Scientist: A tryptophan stands out among the aromatic residues on a helix of our target, a cupin domain-containing protein from Bacteroidota. The binder is a nanobody.

Target: MISKKIIYGCEGRGDAGIPYLTRYTLIQRKTWQLCLHVFHRSDHPDFHDHPWNFWTLVLWRGYIERLPGGKSRRIWPGMLLYRPATHAHWVQLHPIYDRNTQDRAKIGKRLGERTAVTLCLMGRRRRVWGFFTEGSWVTWYNYFIKKGCL

Starting binder: QVQLQESGGGLVQAGGSLRLSCAASGGISDNYITGWFRQAPGKEREFVAASDGALDTTYYADSVRGRFTISRDNAKNTVYLEMNSLKPEDTAVYYCAALSEWDGFPYLPKGDFFWGQGTQVTVSS

Predicted starting complex, target first:
């Protein structure tokens, strides 16, 4: 059975009603699952790692993968990527700019972000994941407690 | 929907032991991550221990490692925290928590995280 979940922000960040990602779980097993992800917004720019190893196939538009050390990588539709659970990143969607306005004050104004769609194969959960903030790694639960999201 | 009820708190002398229980109505499957958090007066809530049924693993905060043991009894839908060698700094309200899904994204699925009402643990010197 295919299930759908929409992941929103939280009250502590002031975005509780704003969608981040829609997940369609296509196949779920004890040690792996296959999901379709529709990204509505970029990740929060704190780098995070993951509880599982995963493969991502980018189906629509793609994104910029931000990496520690000021590095980034453009991820195009059709790319198939493997990432270990320890891989740290945040996903930035491509911005939408107003390029058709006659109003010079609005030329290049950011209008939003381009929705991206991926197919994600995730392995078993194998570790506690978290965020890299201010030179240290913080578990996801401590991170969200500090943000007022738990 | 899962509802959680803690019990087993109380007053105990330093060096003593206490066992907390968390009864879950609505059932706890192997796909739940269940755990314990605590909050001392004037401090932020902090992680204590968690049991991941899908990974058959447990996790502990450094401050309690070796002294506390988390376990679960699926037949009774109950999660336990065995606390040994208690110290005055363990004094806090202890909360049971459960998360029904874990997706690893940098946003928390608000509707899948459940908290109990808390039970007071006081460790006298």
């Amino acid at each position: 059975m295919i299930s759908k979940k929409i992941i929103y922000g939280c009250e502590g960040r002031g975005d509780a009603g704003i969608p981040y990602l829609t997940r369609y779980t296509l196949i779920q097993r004890k040690t792996w699952q296959l999901c379709l992800h529709v990204f509505h917004r970029s990740d929060h720019p704190d780098f995070h790692d993951h509880p599982w190893n995963f493969w991502t196939l980018v189906l629509w538009r793609g994104y910029i993968e931000r990496l520690p050390g000021g590095k980034s990588r453009r991820i195009w539709p059709g790319m198939l990527l493997y990432r270990p659970a320890t891989h740290a990143h945040w996903v930035q969607l491509h911005p939408i700019y107003d390029r058709n306005t006659q109003d010079r004050a609005k030329i290049g104004k950011r209008l939003g972000e381009r929705t991206a769609v991926t197919l994600c194969l995730m392995g078993r959960r194998r570790r506690v994941w978290g965020f890299f903030t201010e030179g240290s790694w913080v578990t996801w639960y401590n991170y969200f407690i500090k943000k007022g999201c738990l | 929907q899962v509802q959680l009820q803690e019990s087993g708190g109380g007053l105990v002398q330093a060096g003593g032991s206490l066992r907390l229980s968390c009864a879950a109505s609505g059932g706890i499957s192997d796909n739940y991550i269940t755990g314990w958090f605590r909050q001392a007066p004037g401090k932020e809530r902090e992680f204590v221990a968690a049991s991941d049924g899908a990974l058959d693993t447990t996790y502990y905060a450094d401050s309690v490692r070796g002294r506390f043991t988390i376990s679960r009894d699926n037949a009774k839908n109950t999660v336990y925290l065995e606390m040994n060698s208690l110290k005055p700094e363990d004094t806090a309200v202890y909360y049971c928590a459960a998360l029904s899904e874990w997706d690893g994204f940098p946003y928390l699925p608000k509707g899948d995280f459940f908290w109990g009402q808390g039970t007071q643990v006081t460790v006298s010197s």

Colleague: That is target Trp140. Numbering is sequential along each chain, with no antibody scheme. However plausible they seem, these structures and binding effects are computed, not measured.

Scientist: Would you expect the binder substitutions L55Q and Y59E, in CDR2, to destabilise the complex?

Colleague: No, predicted stability stays about the same. Gln55 stops packing on target Arg125 but hydrogen-bonds to the backbone of Arg126 and Val128. Position 59 trades target Val128 for a hydrogen bond to Tyr141. The exchanges may balance, and we keep the starting design.

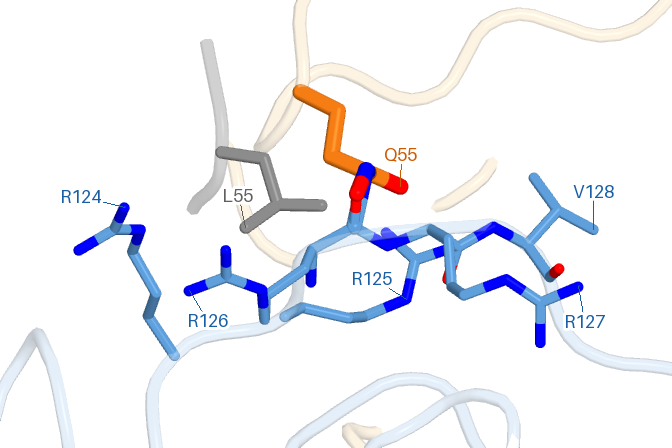
L55Q beside target Arg124 to Val128, with the old side chain gray, the new one orange and target residues blue. Here and below, any dashes link polar atoms that lie close in one sampled model; the text follows the consensus of the predictions, so the two can differ.

Scientist: True or false: with L55E and, in CDR3, L108I, the binder holds less well.

Colleague: True, it is predicted to bind less well. Glu55 keeps target Arg126 but loses Arg125. Ile108 still touches target Trp140, Phe144 and Leu150, while binder Tyr107 loses its contacts with target Arg41, Ser42 and Asp43. Either substitution could be responsible.

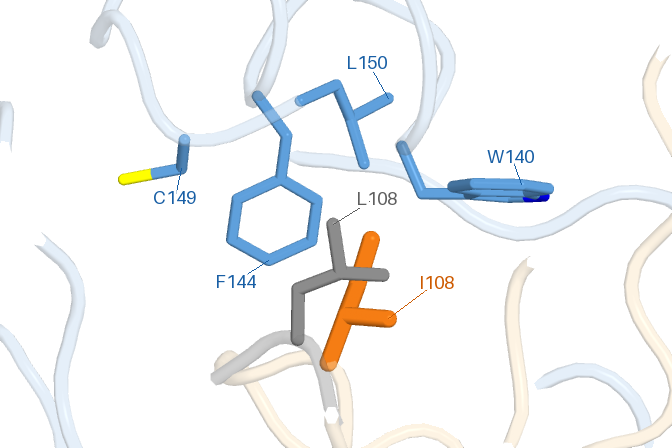
L108I with target Trp140, Phe144 and Leu150.

Scientist: Does the mutant with L55E and L108G gain or lose affinity?

Colleague: It loses a great deal of predicted affinity, and no reliable binding position emerges. It differs from the previous mutant only at 108, so removing that hydrophobic side chain probably explains the further drop.

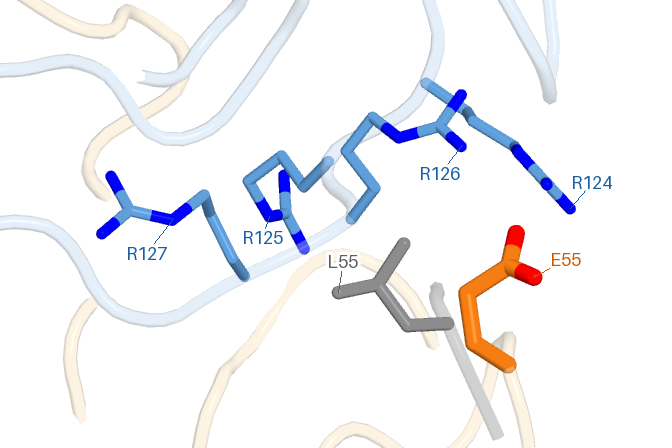
L55E laid onto the earlier design's pose, near target Arg124 to Arg127.

Scientist: Could Y107E, in CDR3, cost the binder some grip?

Colleague: No, the predicted grip tightens. Tyr107 lies against target Gly9, Tyr20, Arg41 and Asp43. Glutamate keeps Tyr20 and forms salt bridges with target Arg13 and Arg41, which apparently outweigh repulsion from nearby Asp15. This becomes the best design so far.

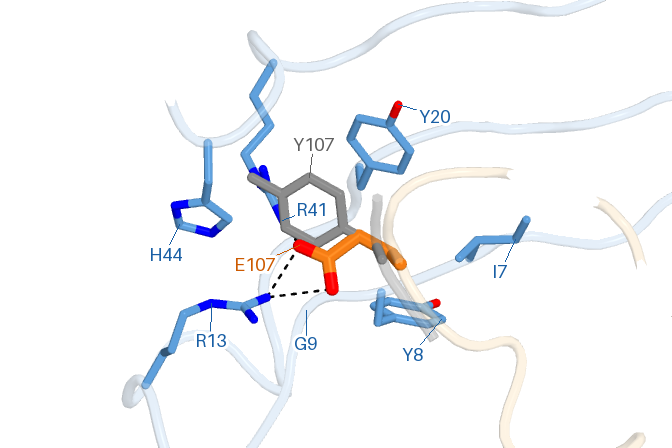
Y107E with target Arg13, Tyr20 and Arg41.

Scientist: Would you expect P106S with E107L to destabilise that complex?

Colleague: Yes, severely, in the prediction, which finds no convincing arrangement. Leucine cannot make those salt bridges, and serine replaces a rigid ring nestled against target Tyr20, Asp43, His48 and Phe131. Both losses may matter.

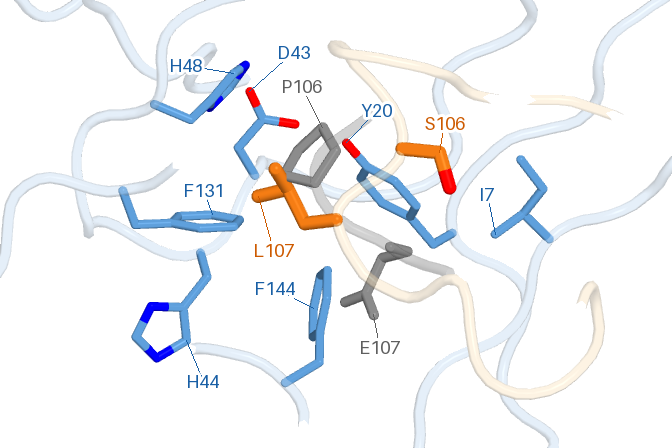
E107L and P106S with target Tyr20, Asp43, His48 and Phe131.

Scientist: True or false: E101L, also in CDR3, weakens binding.

Colleague: False; predicted binding is about as good. By now Glu101 only grazes target Arg23. Leucine rests on target Arg125 as binder Ile33 loses that contact, perhaps an even trade. We keep glutamate.

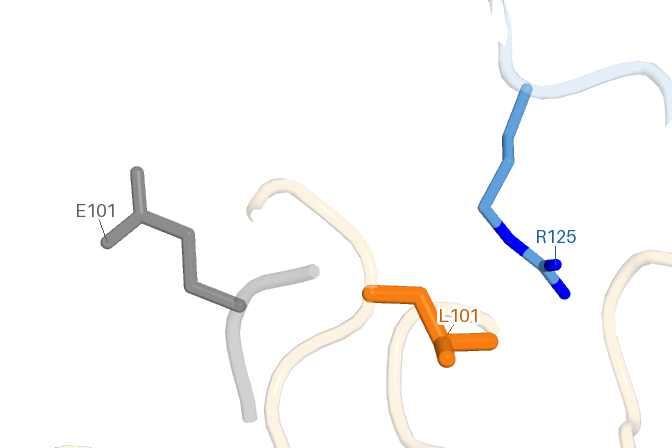
E101L near target Arg125, with the old binder laid onto the new pose.

Scientist: What happens to affinity with G104Q and E107I in that loop?

Colleague: Predicted affinity falls. Where glycine hardly touches the target, Gln104 reaches Arg125 and its backbone hydrogen-bonds to Trp129. Ile107 exchanges the salt bridges for contact with target Phe144, and the binder shifts. The lost charge pairing is a plausible cause, though not isolated here.

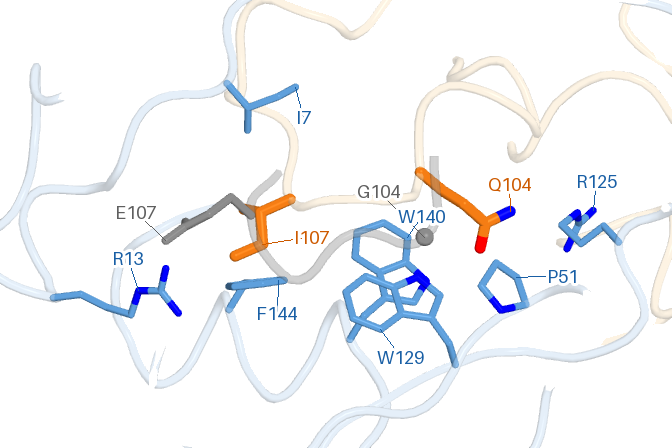
E107I and G104Q with target Arg13, Arg125, Trp129 and Phe144.

Scientist: Could P106Y with F113D, both in CDR3, loosen the grip?

Colleague: Yes, the modelled grip is far weaker, with no dependable fit. Tyrosine may crowd the proline's niche, while aspartate puts a charge where Phe113 covers hydrophobic target Trp140 and Leu150. Their effects cannot be separated.

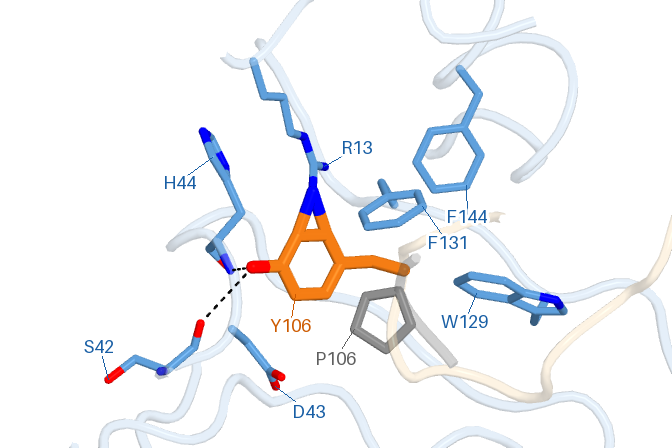
P106Y with target Asp43, Trp129 and Phe131.

Scientist: Would you expect D52Y, in CDR2, to destabilise the complex?

Colleague: No, stability likely stays about the same. The salt bridge to target Arg125 goes, but tyrosine leans on target Val128 and hydrogen-bonds to Trp140, which may compensate. Aspartate stays.

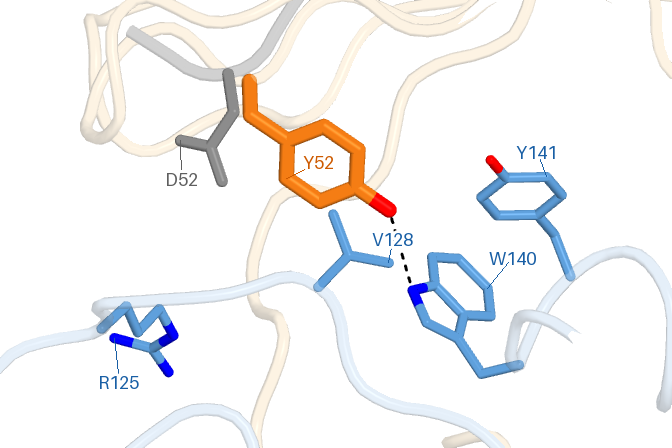
D52Y with target Arg125, Val128 and Trp140.

Scientist: True or false: with L108Q, the binder falls short of the best design so far.

Colleague: True, its predicted binding is weaker. Glutamine retains target Phe144 but loses Trp140 and Leu150. A polar amide seems a poor match for this greasy patch.

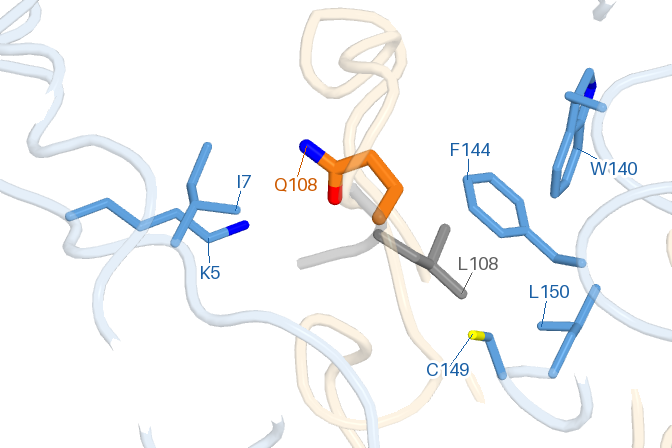
L108Q with target Trp140, Phe144 and Leu150.

Scientist: Does E107D gain or lose affinity?

Colleague: It is predicted to lose affinity. Aspartate keeps both salt bridges and the contact with target Tyr20, so the contacts don't explain it. Being one carbon shorter, it may reach the arginines less comfortably.

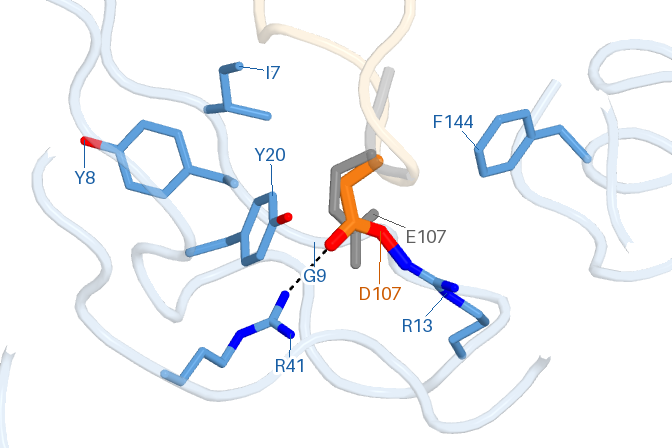
E107D with target Arg13, Tyr20 and Arg41.

Scientist: Could E101G with F105T, both in CDR3, cost some grip?

Colleague: No, the computed grip tightens. Gly101 has no lasting target contact, and position 105 moves from target His37 and Trp52 to Ile7. Smaller residues may let the loop settle better, but neither earns the credit alone. Both carry forward.

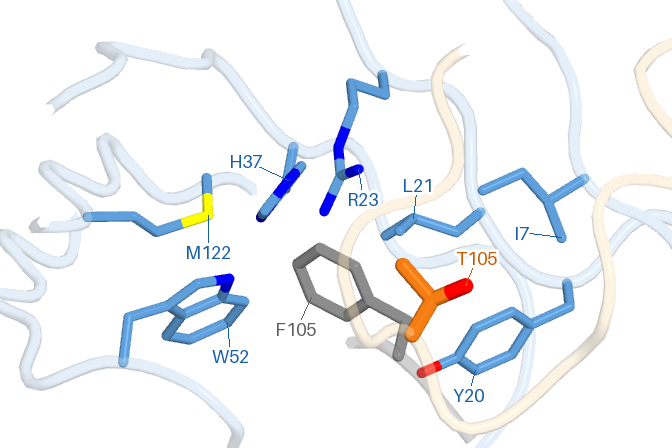
F105T with target Ile7, His37 and Trp52.

Scientist: Would you expect G104W with P106L to destabilise the new complex?

Colleague: Yes, it is likely destabilised. Trp104 lies against target His50, Pro51, Trp52 and Trp129, which glycine at most brushes. Leu106 keeps proline's partners and adds target Asp43 and Trp129. The added contacts don't account for a decline.

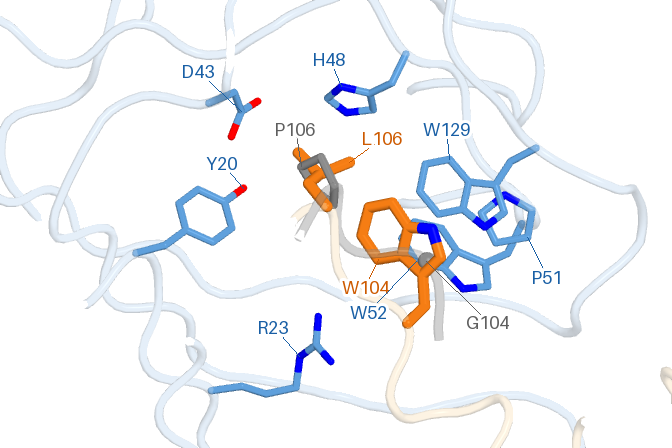
P106L and G104W with target Tyr20, His48, Trp52 and Trp129.

Scientist: True or false: G104W alone weakens binding.

Colleague: False; it is predicted to bind about as well. Tryptophan covers much the same patch and its backbone hydrogen-bonds to target Arg23, without net benefit, so glycine stays. That implicates P106L in the previous mutant, perhaps because proline's ring holds the loop in shape.

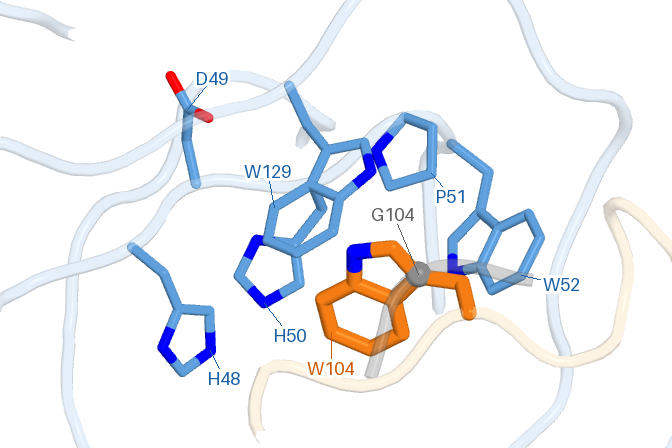
G104W with target His50, Pro51, Trp52 and Trp129.

Scientist: Does G104L with G111S, also in CDR3, gain or lose affinity?

Colleague: It gains predicted affinity. Leu104 packs against target Pro51, Trp129 and Trp140, and binder Ile33 now meets Trp140 too. Position 111 makes no steady contact before or after. Leucine's fit is the likelier explanation, though serine could influence loop shape. This is now the best design so far.

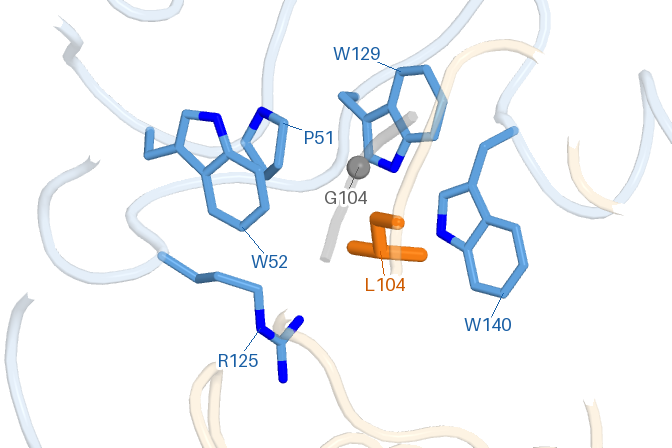
G104L with target Pro51, Trp129 and Trp140.

Scientist: Could G101T cost some grip?

Colleague: Yes, the predicted grip loosens. Threonine hydrogen-bonds to target Arg125, which glycine only skims, but binder Asn31 in CDR1 loses its hydrogen bonds to that arginine, and binder Thr105 leaves target Ile7. The new bond may displace better interactions.

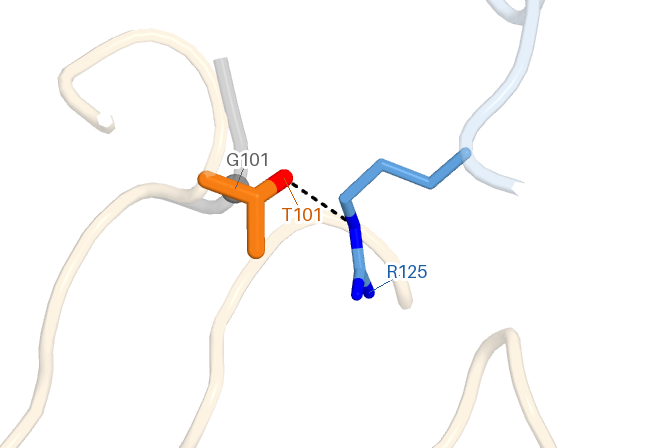
G101T beside target Arg125.

Scientist: Would you expect P109S, in CDR3, to destabilise the complex?

Colleague: No, it is likely stabilised. Pro109 sits loosely near target Ile7, Tyr8, Gly9 and Cys149. Serine settles against target Cys10, and binder Pro106 regains contact with target Phe131. Extra backbone freedom may help here, and the substitution is kept.

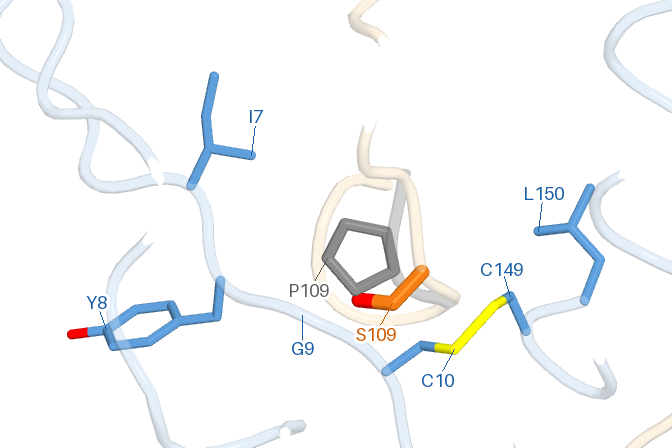
P109S with target Ile7 to Cys10 and Cys149.

Scientist: Which design comes out best overall?

Colleague: That last mutant, predicted to bind far better than the start. It carries E101G, G104L, F105T, Y107E, P109S and G111S, all in CDR3.

Final binder: QVQLQESGGGLVQAGGSLRLSCAASGGISDNYITGWFRQAPGKEREFVAASDGALDTTYYADSVRGRFTISRDNAKNTVYLEMNSLKPEDTAVYYCAALSGWDLTPELSKSDFFWGQGTQVTVSS

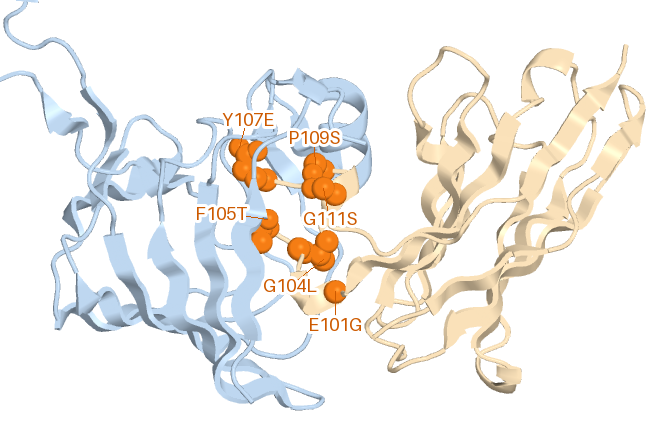
The final complex, with the target pale blue, the binder pale orange and side chains that differ from the start as orange spheres.

Scientist: So what does this target want from a binder?

Colleague: The predictions favor an interface centred on binder positions 106 to 108: proline against target Tyr20, His48 and Phe131, glutamate reaching Arg13 and Arg41, and leucine on Trp140 and Phe144. Around these, the best design has leucine at 104 against the target's tryptophans, and small residues at 101, 105 and 109, though only the serine at 109 is introduced alone. Binder Asp103 and Asp112 pair with target Lys5, and binder Trp102 packs broadly, but none is varied.

CDR2 appears more tolerant. The predictions argue against replacing Pro106, shortening Glu107 or removing its charge, putting glycine or glutamine at 108, and adding a contact at 101 at the expense of existing hydrogen bonds.